Q: What part of the target does this nanobody cover?

A: It covers two helical stretches and nearby loops on a helix-turn-helix transcriptional regulator from Limosilactobacillus fermentum. Nothing here is measured at the bench: structures and outcomes alike are computed predictions.

Q: The target sequence is: MKTKMTLSAARVNSGYTIKEASSLIGVHWQTLSSWERDSSRLTVKEADALSKLYHVNMDELFFGPKNEFIRKIREQPA

The starting nanobody is: QLQLVESGGGLVQAGGSLRLSCTASGSVFAQGWFRQGPGKEREFVASINLILGSTYYVDSVKGRFTISRDNAKNTLYLQMNSLKSEDTAVYYCAAVGDSSSDYYIHWGKGTRVTVSS

Structure prediction before any mutation:
């Protein structure tokens, strides 16, 4: 099973600070920060805009609470 | 290649108004304005996202500046009212492309705005 990428990892990989990315998406940086903490409630349009900005396909992104992603990664064999 | 052409800069007295324009040569999903004052780092001013339909402003310009688009002309505008000496800067248009081979940020050459006291 292919490991997906969190929103924060995709943003950092694309070279954006949270303030840069949030300004290009048109939201306050605290809003984008909250999406990075838990992305389960993103609309399809929001997810589409972020996937384009970060140069990743939407199916490569993890949507959900970040702590659940971390827990699942720690349960996987090396 | 996506190209951005700014215009509308100039010299204006404090309290005055100026409108900047930026025409993009191709499809974009976000456009915005950044500015760089003398001896300062480039800072965000305002943006519009065409996928989300959202606009966003830095706090220092809220209520004074208005960002808008003419979609038929693919042109972004920044209406700047109640100008202050602190608004003196080179204003850069920025845009994020909206094609399968271009989701990258692009920059214009800038247009100078000088606000005299």
């Amino acid at each position: 099973m292919k490991t997906k990428m969190t929103l924060s990892a995709a943003r950092v990989n694309s070279g954006y600070t949270i303030k840069e990315a949030s300004s290009l998406i048109g939201v306050h940086w605290q809003t984008l920060s909250s999406w990075e903490r838990d992305s389960s409630r993103l609309t399809v349009k929001e997810a589409d805009a972020l996937s384009k900005l970060y140069h990743v396909n939407m199916d490569e992104l993890f949507f959900g609470p970040k702590n659940e992603f971390i827990r699942k990664i720690r349960e996987q064999p090396a | 290649q996506l190209q951005l052409v700014e215009s509308g800069g100039g010299l204006v007295q404090a309290g005055g108004s100026l409108r900047l324009s930026c025409t993009a040569s191709g499809s974009v999903f976000a456009q915005g304005w950044f500015r760089q004052g003398p001896g300062k780092e480039r800072e965000f001013v305002a943006s519009i996202n065409l996928i989300l339909g959202s606009t966003y402003y830095v706090d220092s310009v809220k209520g004074r500046f208005t960002i808008s688009r003419d979609n038929a002309k693919n042109t972004l505008y920044l209406q700047m009212n109640s100008l202050k000496s602190e608004d003196t800067a080179v204003y850069y248009c920025a845009a994020v492309g909206d094609s399968s081979s271009d989701y990258y940020i692009h920059w214009g050459k800038g247009t100078r705005v000088t606000v005299s006291s």

Does S54→R undermine what the nanobody already does well?

A: No, it is predicted to keep pace. Serine hydrogen-bonds to the backbone of target I25 and touches G26, whereas arginine forms a salt bridge with target E46. Binder Y103 and Y104 lose their contacts with target H55, so gains and losses may cancel. The start remains the working design, the best so far.

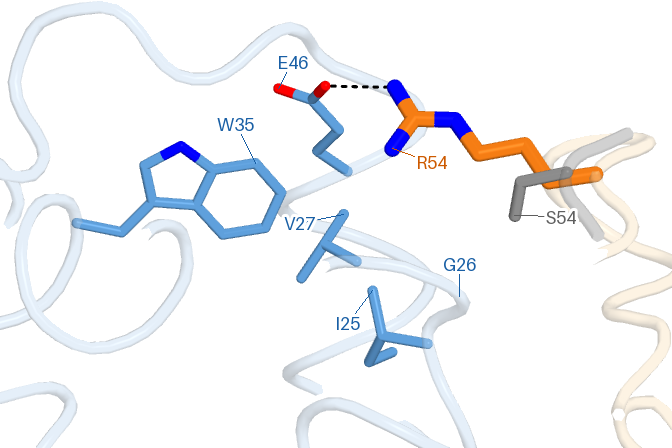
S54→R near target I25, G26, V27 and E46, with the old side chain gray, the new one orange and target residues blue. Throughout, dashed lines are the polar contacts of just the one model drawn; the text follows the consensus of the predictions, so the two can differ.

Q: Is binding worse or better with N49→L?

A: Worse, by prediction. Asparagine hydrogen-bonds to the backbone of target L24 and rests against I25. Leucine is similar in size, but its side chain cannot make that bond, which may be why the mutant has no reliable placement.

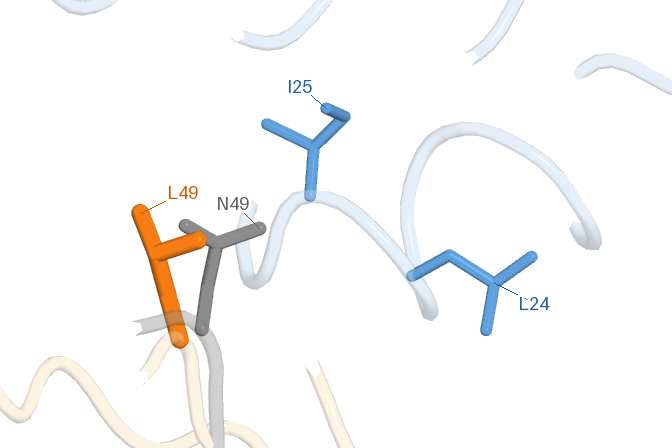
N49→L laid onto the earlier design's pose, beside target L24 and I25.

Q: Would G53→D make a stronger or weaker binder?

A: A stronger one is predicted, and it becomes the working design. Glycine has no lasting contact, and aspartate only grazes target K45. Attraction between their opposite charges could account for the gain.

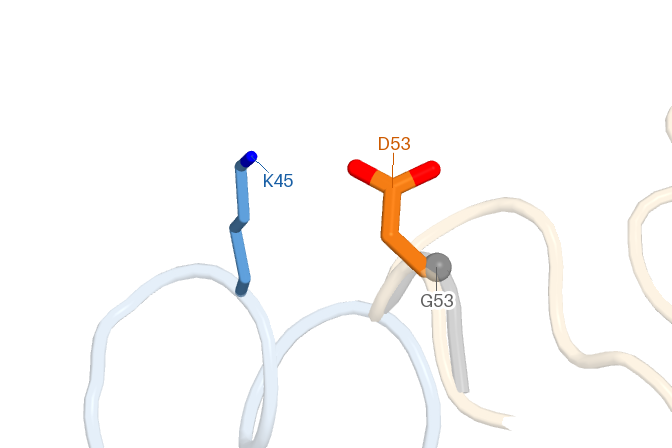
G53→D beside target K45.

Q: Is the Y104→S mutant better, worse or the same?

A: Worse in predicted binding, so tyrosine stays. Its ring lies against target H55, while serine finds no steady partner. Binder Y103 now leans on that histidine, and binder I51 on target K52, so the contacts alone do not settle the cause.

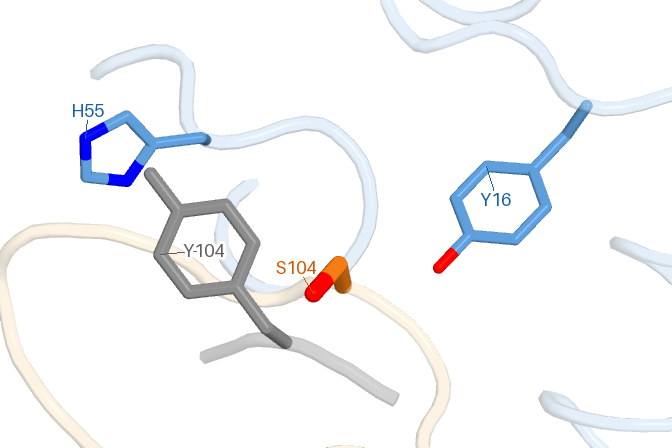
Y104→S with target Y16 and H55.

Q: Does I51→K undermine the working design?

A: Yes, predicted binding falls sharply. Isoleucine sits against target K45 and A49, and with lysine no dependable complex emerges. A positive charge is probably unwelcome so near target K45 and K52.

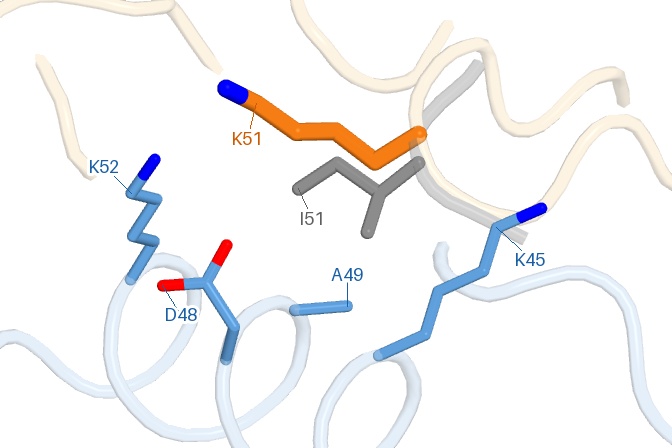
I51→K with target K45, D48, A49 and K52.

Q: Is binding worse or better with I51→Q?

A: It is modelled as worse. Glutamine hydrogen-bonds to target D48, K52 and the backbone of K45, while binder D98 loses its salt bridge to target K52. Polar groups must shed water to enter an interface, and the new bonds may not repay that cost. Isoleucine stays.

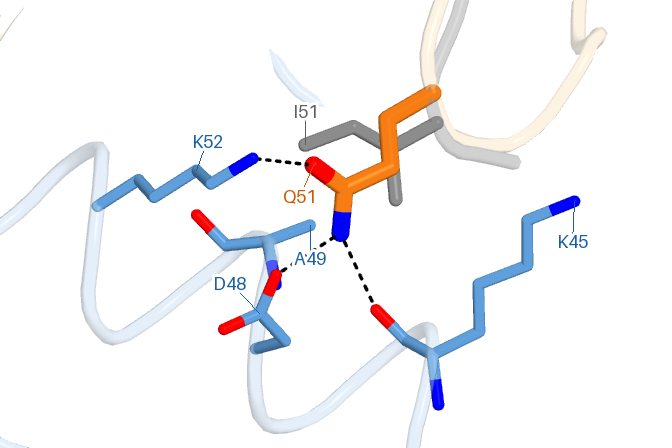
I51→Q with target K45, D48, A49 and K52.

Q: Would you call the S47→Y mutant stronger or weaker?

A: Far weaker, as computed. Serine hydrogen-bonds to the backbone of target S23, and the mutant cannot be placed with confidence. A tyrosine ring probably needs more room than this close approach allows.

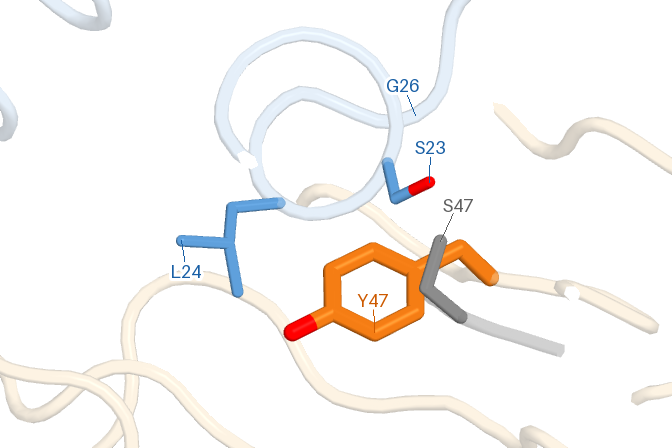
S47→Y with target S23, L24 and G26.

Q: Is a mutant with both S54→R and Y103→P better, worse or the same?

A: Better in the prediction, and both replacements are carried forward. Arginine again trades the bond to target I25 for a salt bridge with E46. Proline gives up tyrosine's contact with target K52, keeps the backbone hydrogen bond to H55 and nestles against that histidine. Binder Y56 gains a bond to the backbone of target H28, and binder I51 shifts from target K45 to K52. Arginine alone is neutral in the starting design, but proline is not tried alone, so the credit belongs to the pair.

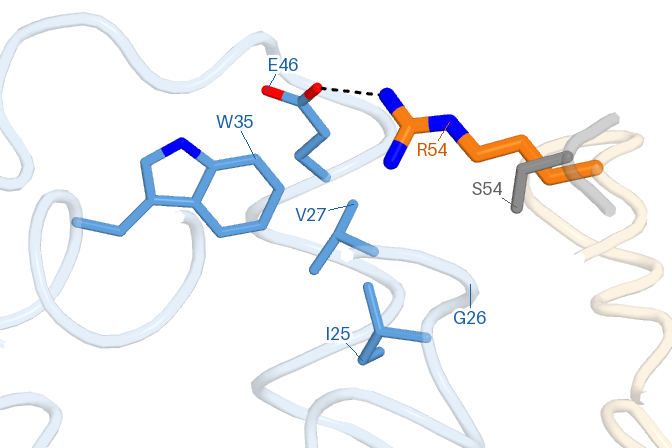
S54→R with target I25, G26, V27 and E46.

Q: Does R54→L undermine that design?

A: Yes, expected binding drops, so arginine stays. Leucine cannot pair with target E46 and only brushes I25, G26 and V27. Also lost are the links from binder L52, Y56 and D98 to target I25, the H28 backbone and K52, respectively, so the cost may extend beyond one charge.

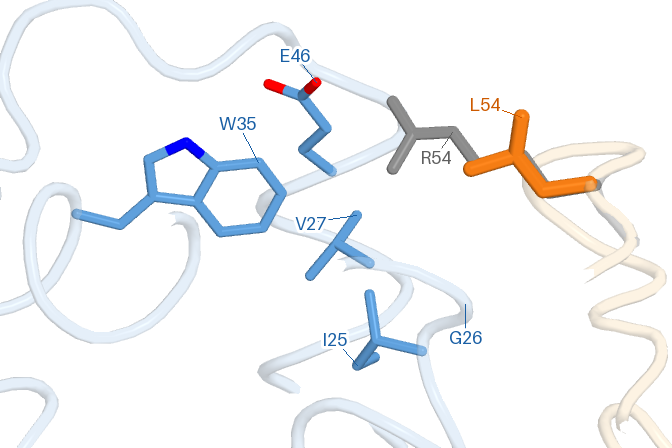
R54→L with target I25, G26, V27 and E46.

Q: Is binding worse or better with Y104→G?

A: It is predicted to be better, giving a new working design. Where tyrosine rests on target H55, glycine merely skims Y16 and H55. Binder R54 gains contact with target G26, but binder D98 loses its bridge to target K52, and binder P103 its bond to target H55. These contacts do not explain the gain. Since serine here fares worse, glycine's backbone freedom may matter more than small size, or the proline now next door may change what fits.

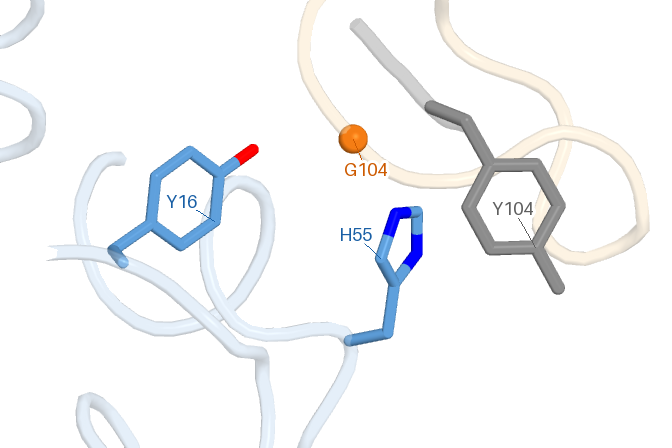
Y104→G with target Y16 and H55.

Q: Would L52→M make a stronger or weaker binder?

A: Neither; the prediction is comparable, and leucine stays. Both hydrophobic side chains cover target I25, K45, E46 and A49. Among nearby shifts, binder R54 exchanges its salt bridge with target E46 for a hydrogen bond to the G26 backbone.

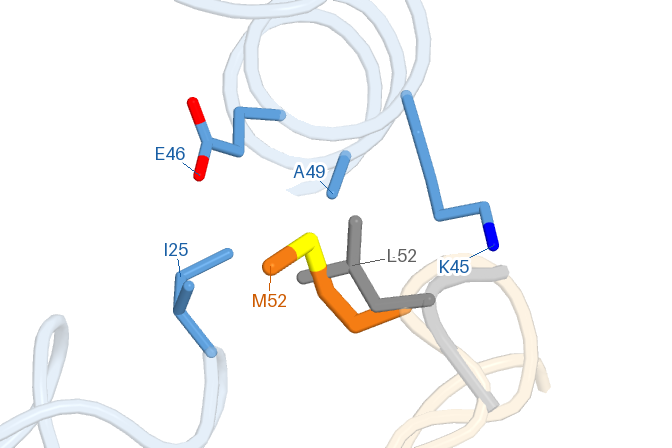
L52→M with target I25, K45, E46 and A49.

Q: Is I105→L better, worse or the same as the working design?

A: About the same, as modelled, so it is not adopted. Leucine keeps isoleucine's contacts with target Y16 and L24 but not E20, suggesting that the hydrophobic partners matter more.

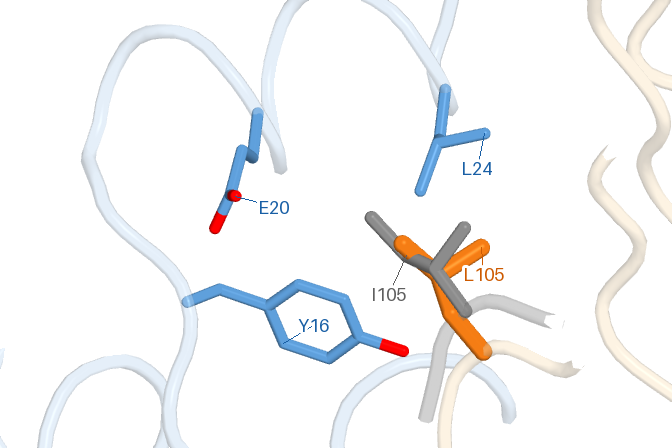
I105→L with target Y16, E20 and L24.

Q: Does S47→H undermine binding?

A: Yes, severely, according to the prediction. Serine's hydroxyl, which bonds to the backbone of target S23, is gone, and no convincing arrangement results. Histidine can form hydrogen bonds, as can tyrosine, so bulk is the likelier problem for both.

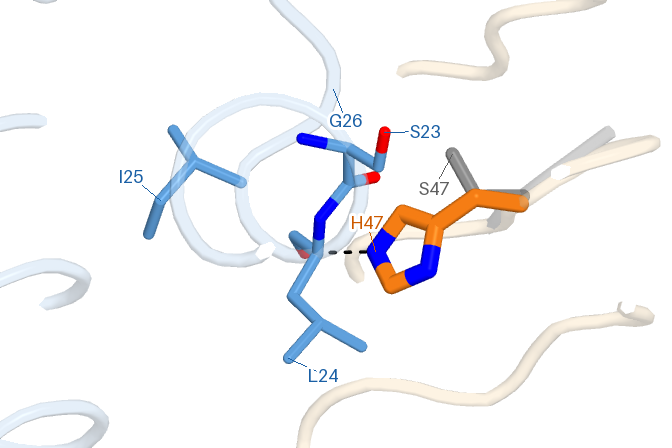
S47→H with target S23, L24, I25 and G26.

Q: Is binding worse or better with F29→V?

A: Computed binding is better, and valine joins the working design. Phenylalanine touches target K52 and L53, valine only K52. Binder N49 gains contact with target I25, binder I51 with target D48, and the backbone of binder G97 bonds to target H55. Binder L52 and P103 slip off target I25 and H55, respectively. The smaller side chain may let the surfaces settle together differently.

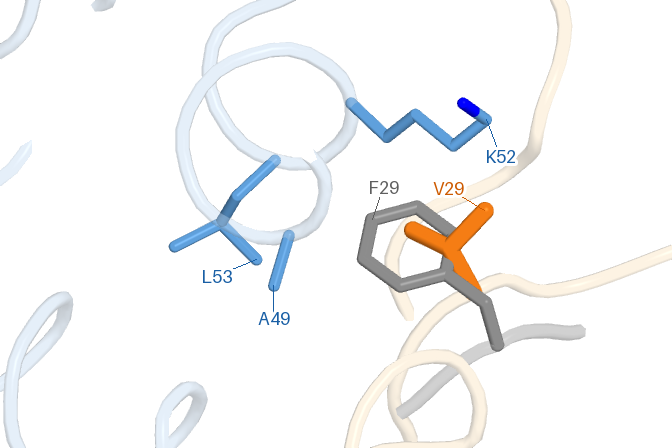
F29→V with target A49, K52 and L53.

Q: Would G97→A give a stronger or weaker binder?

A: Neither; expected binding is comparable, and glycine stays. Both residues bond to target H55 through their backbone, which an added methyl group apparently leaves undisturbed.

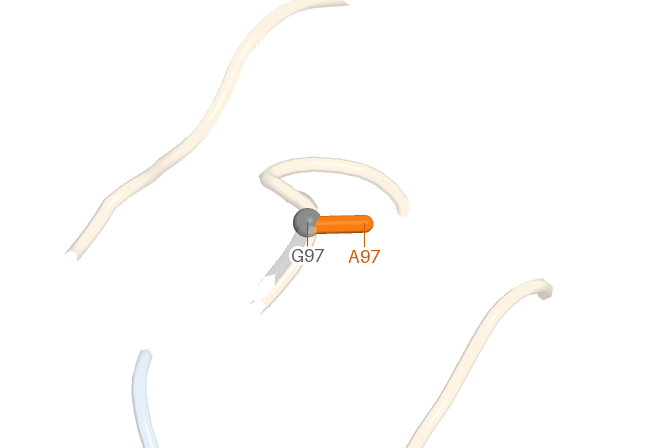
G97→A, with no target residue close enough to be drawn.

Q: Is the L52→Q mutant better, worse or the same?

A: Far worse in predicted binding, with no trustworthy placement. Leucine lies across target K45, E46 and A49. Since methionine is tolerated, this patch probably favors a nonpolar partner for the alanine and the carbon stems of its charged residues.

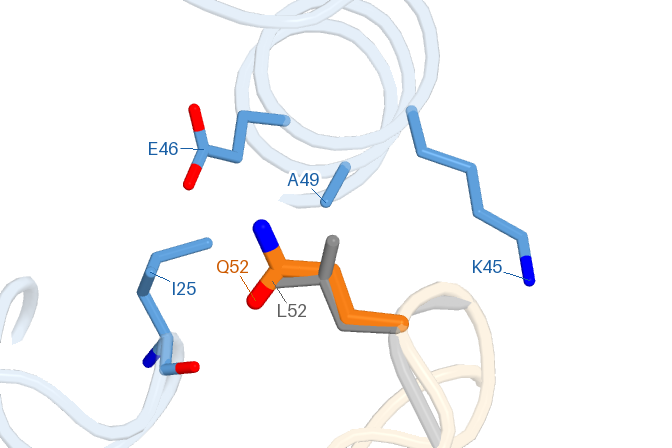
L52→Q laid onto the earlier design's pose, beside target I25, K45, E46 and A49.

Q: Which design ranks best overall?

A: The one carrying F29→V, G53→D, S54→R, Y103→P and Y104→G. It is predicted to bind far better than the start, with a confidently modelled interface.

Its sequence is: QLQLVESGGGLVQAGGSLRLSCTASGSVVAQGWFRQGPGKEREFVASINLILDRTYYVDSVKGRFTISRDNAKNTLYLQMNSLKSEDTAVYYCAAVGDSSSDPGIHWGKGTRVTVSS

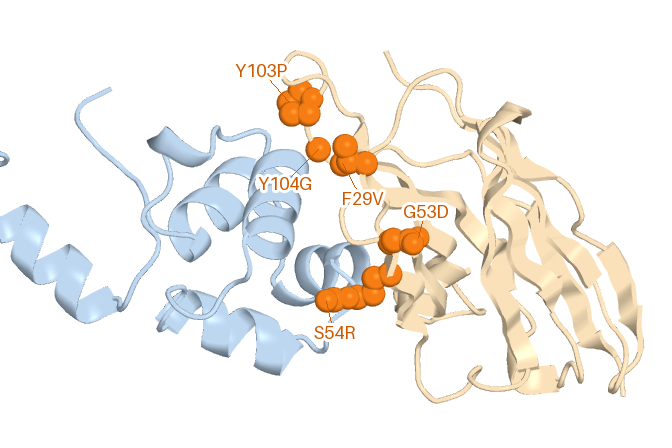
The whole final complex, with the target pale blue, the binder pale orange and side chains that differ from the start as orange spheres.

Q: What does this target want from a binder?

A: The predictions favor compact hydrogen-bonding side chains, binder S47 and N49, against the backbone of target S23 and L24. They favor hydrophobic ones along the target helix from K45 to K52: isoleucine at binder position 51, and leucine or methionine at 52. Binder Y56 covers the target loop from G26 to H28, isoleucine or leucine at binder 105 covers target Y16 and L24, and the backbones of binder G97 and S99 hold target H55.

Around that core, they favor a binder with valine at 29, aspartate at 53, arginine at 54 together with proline at 103, and glycine at 104. Binder R54 ends up against target G26 without its salt bridge, so that pairing appears dispensable. The binder replacements they weigh against are rings at 47, leucine at 49 or 54, lysine or glutamine at 51, glutamine at 52 and, at least beside Y103, serine at 104.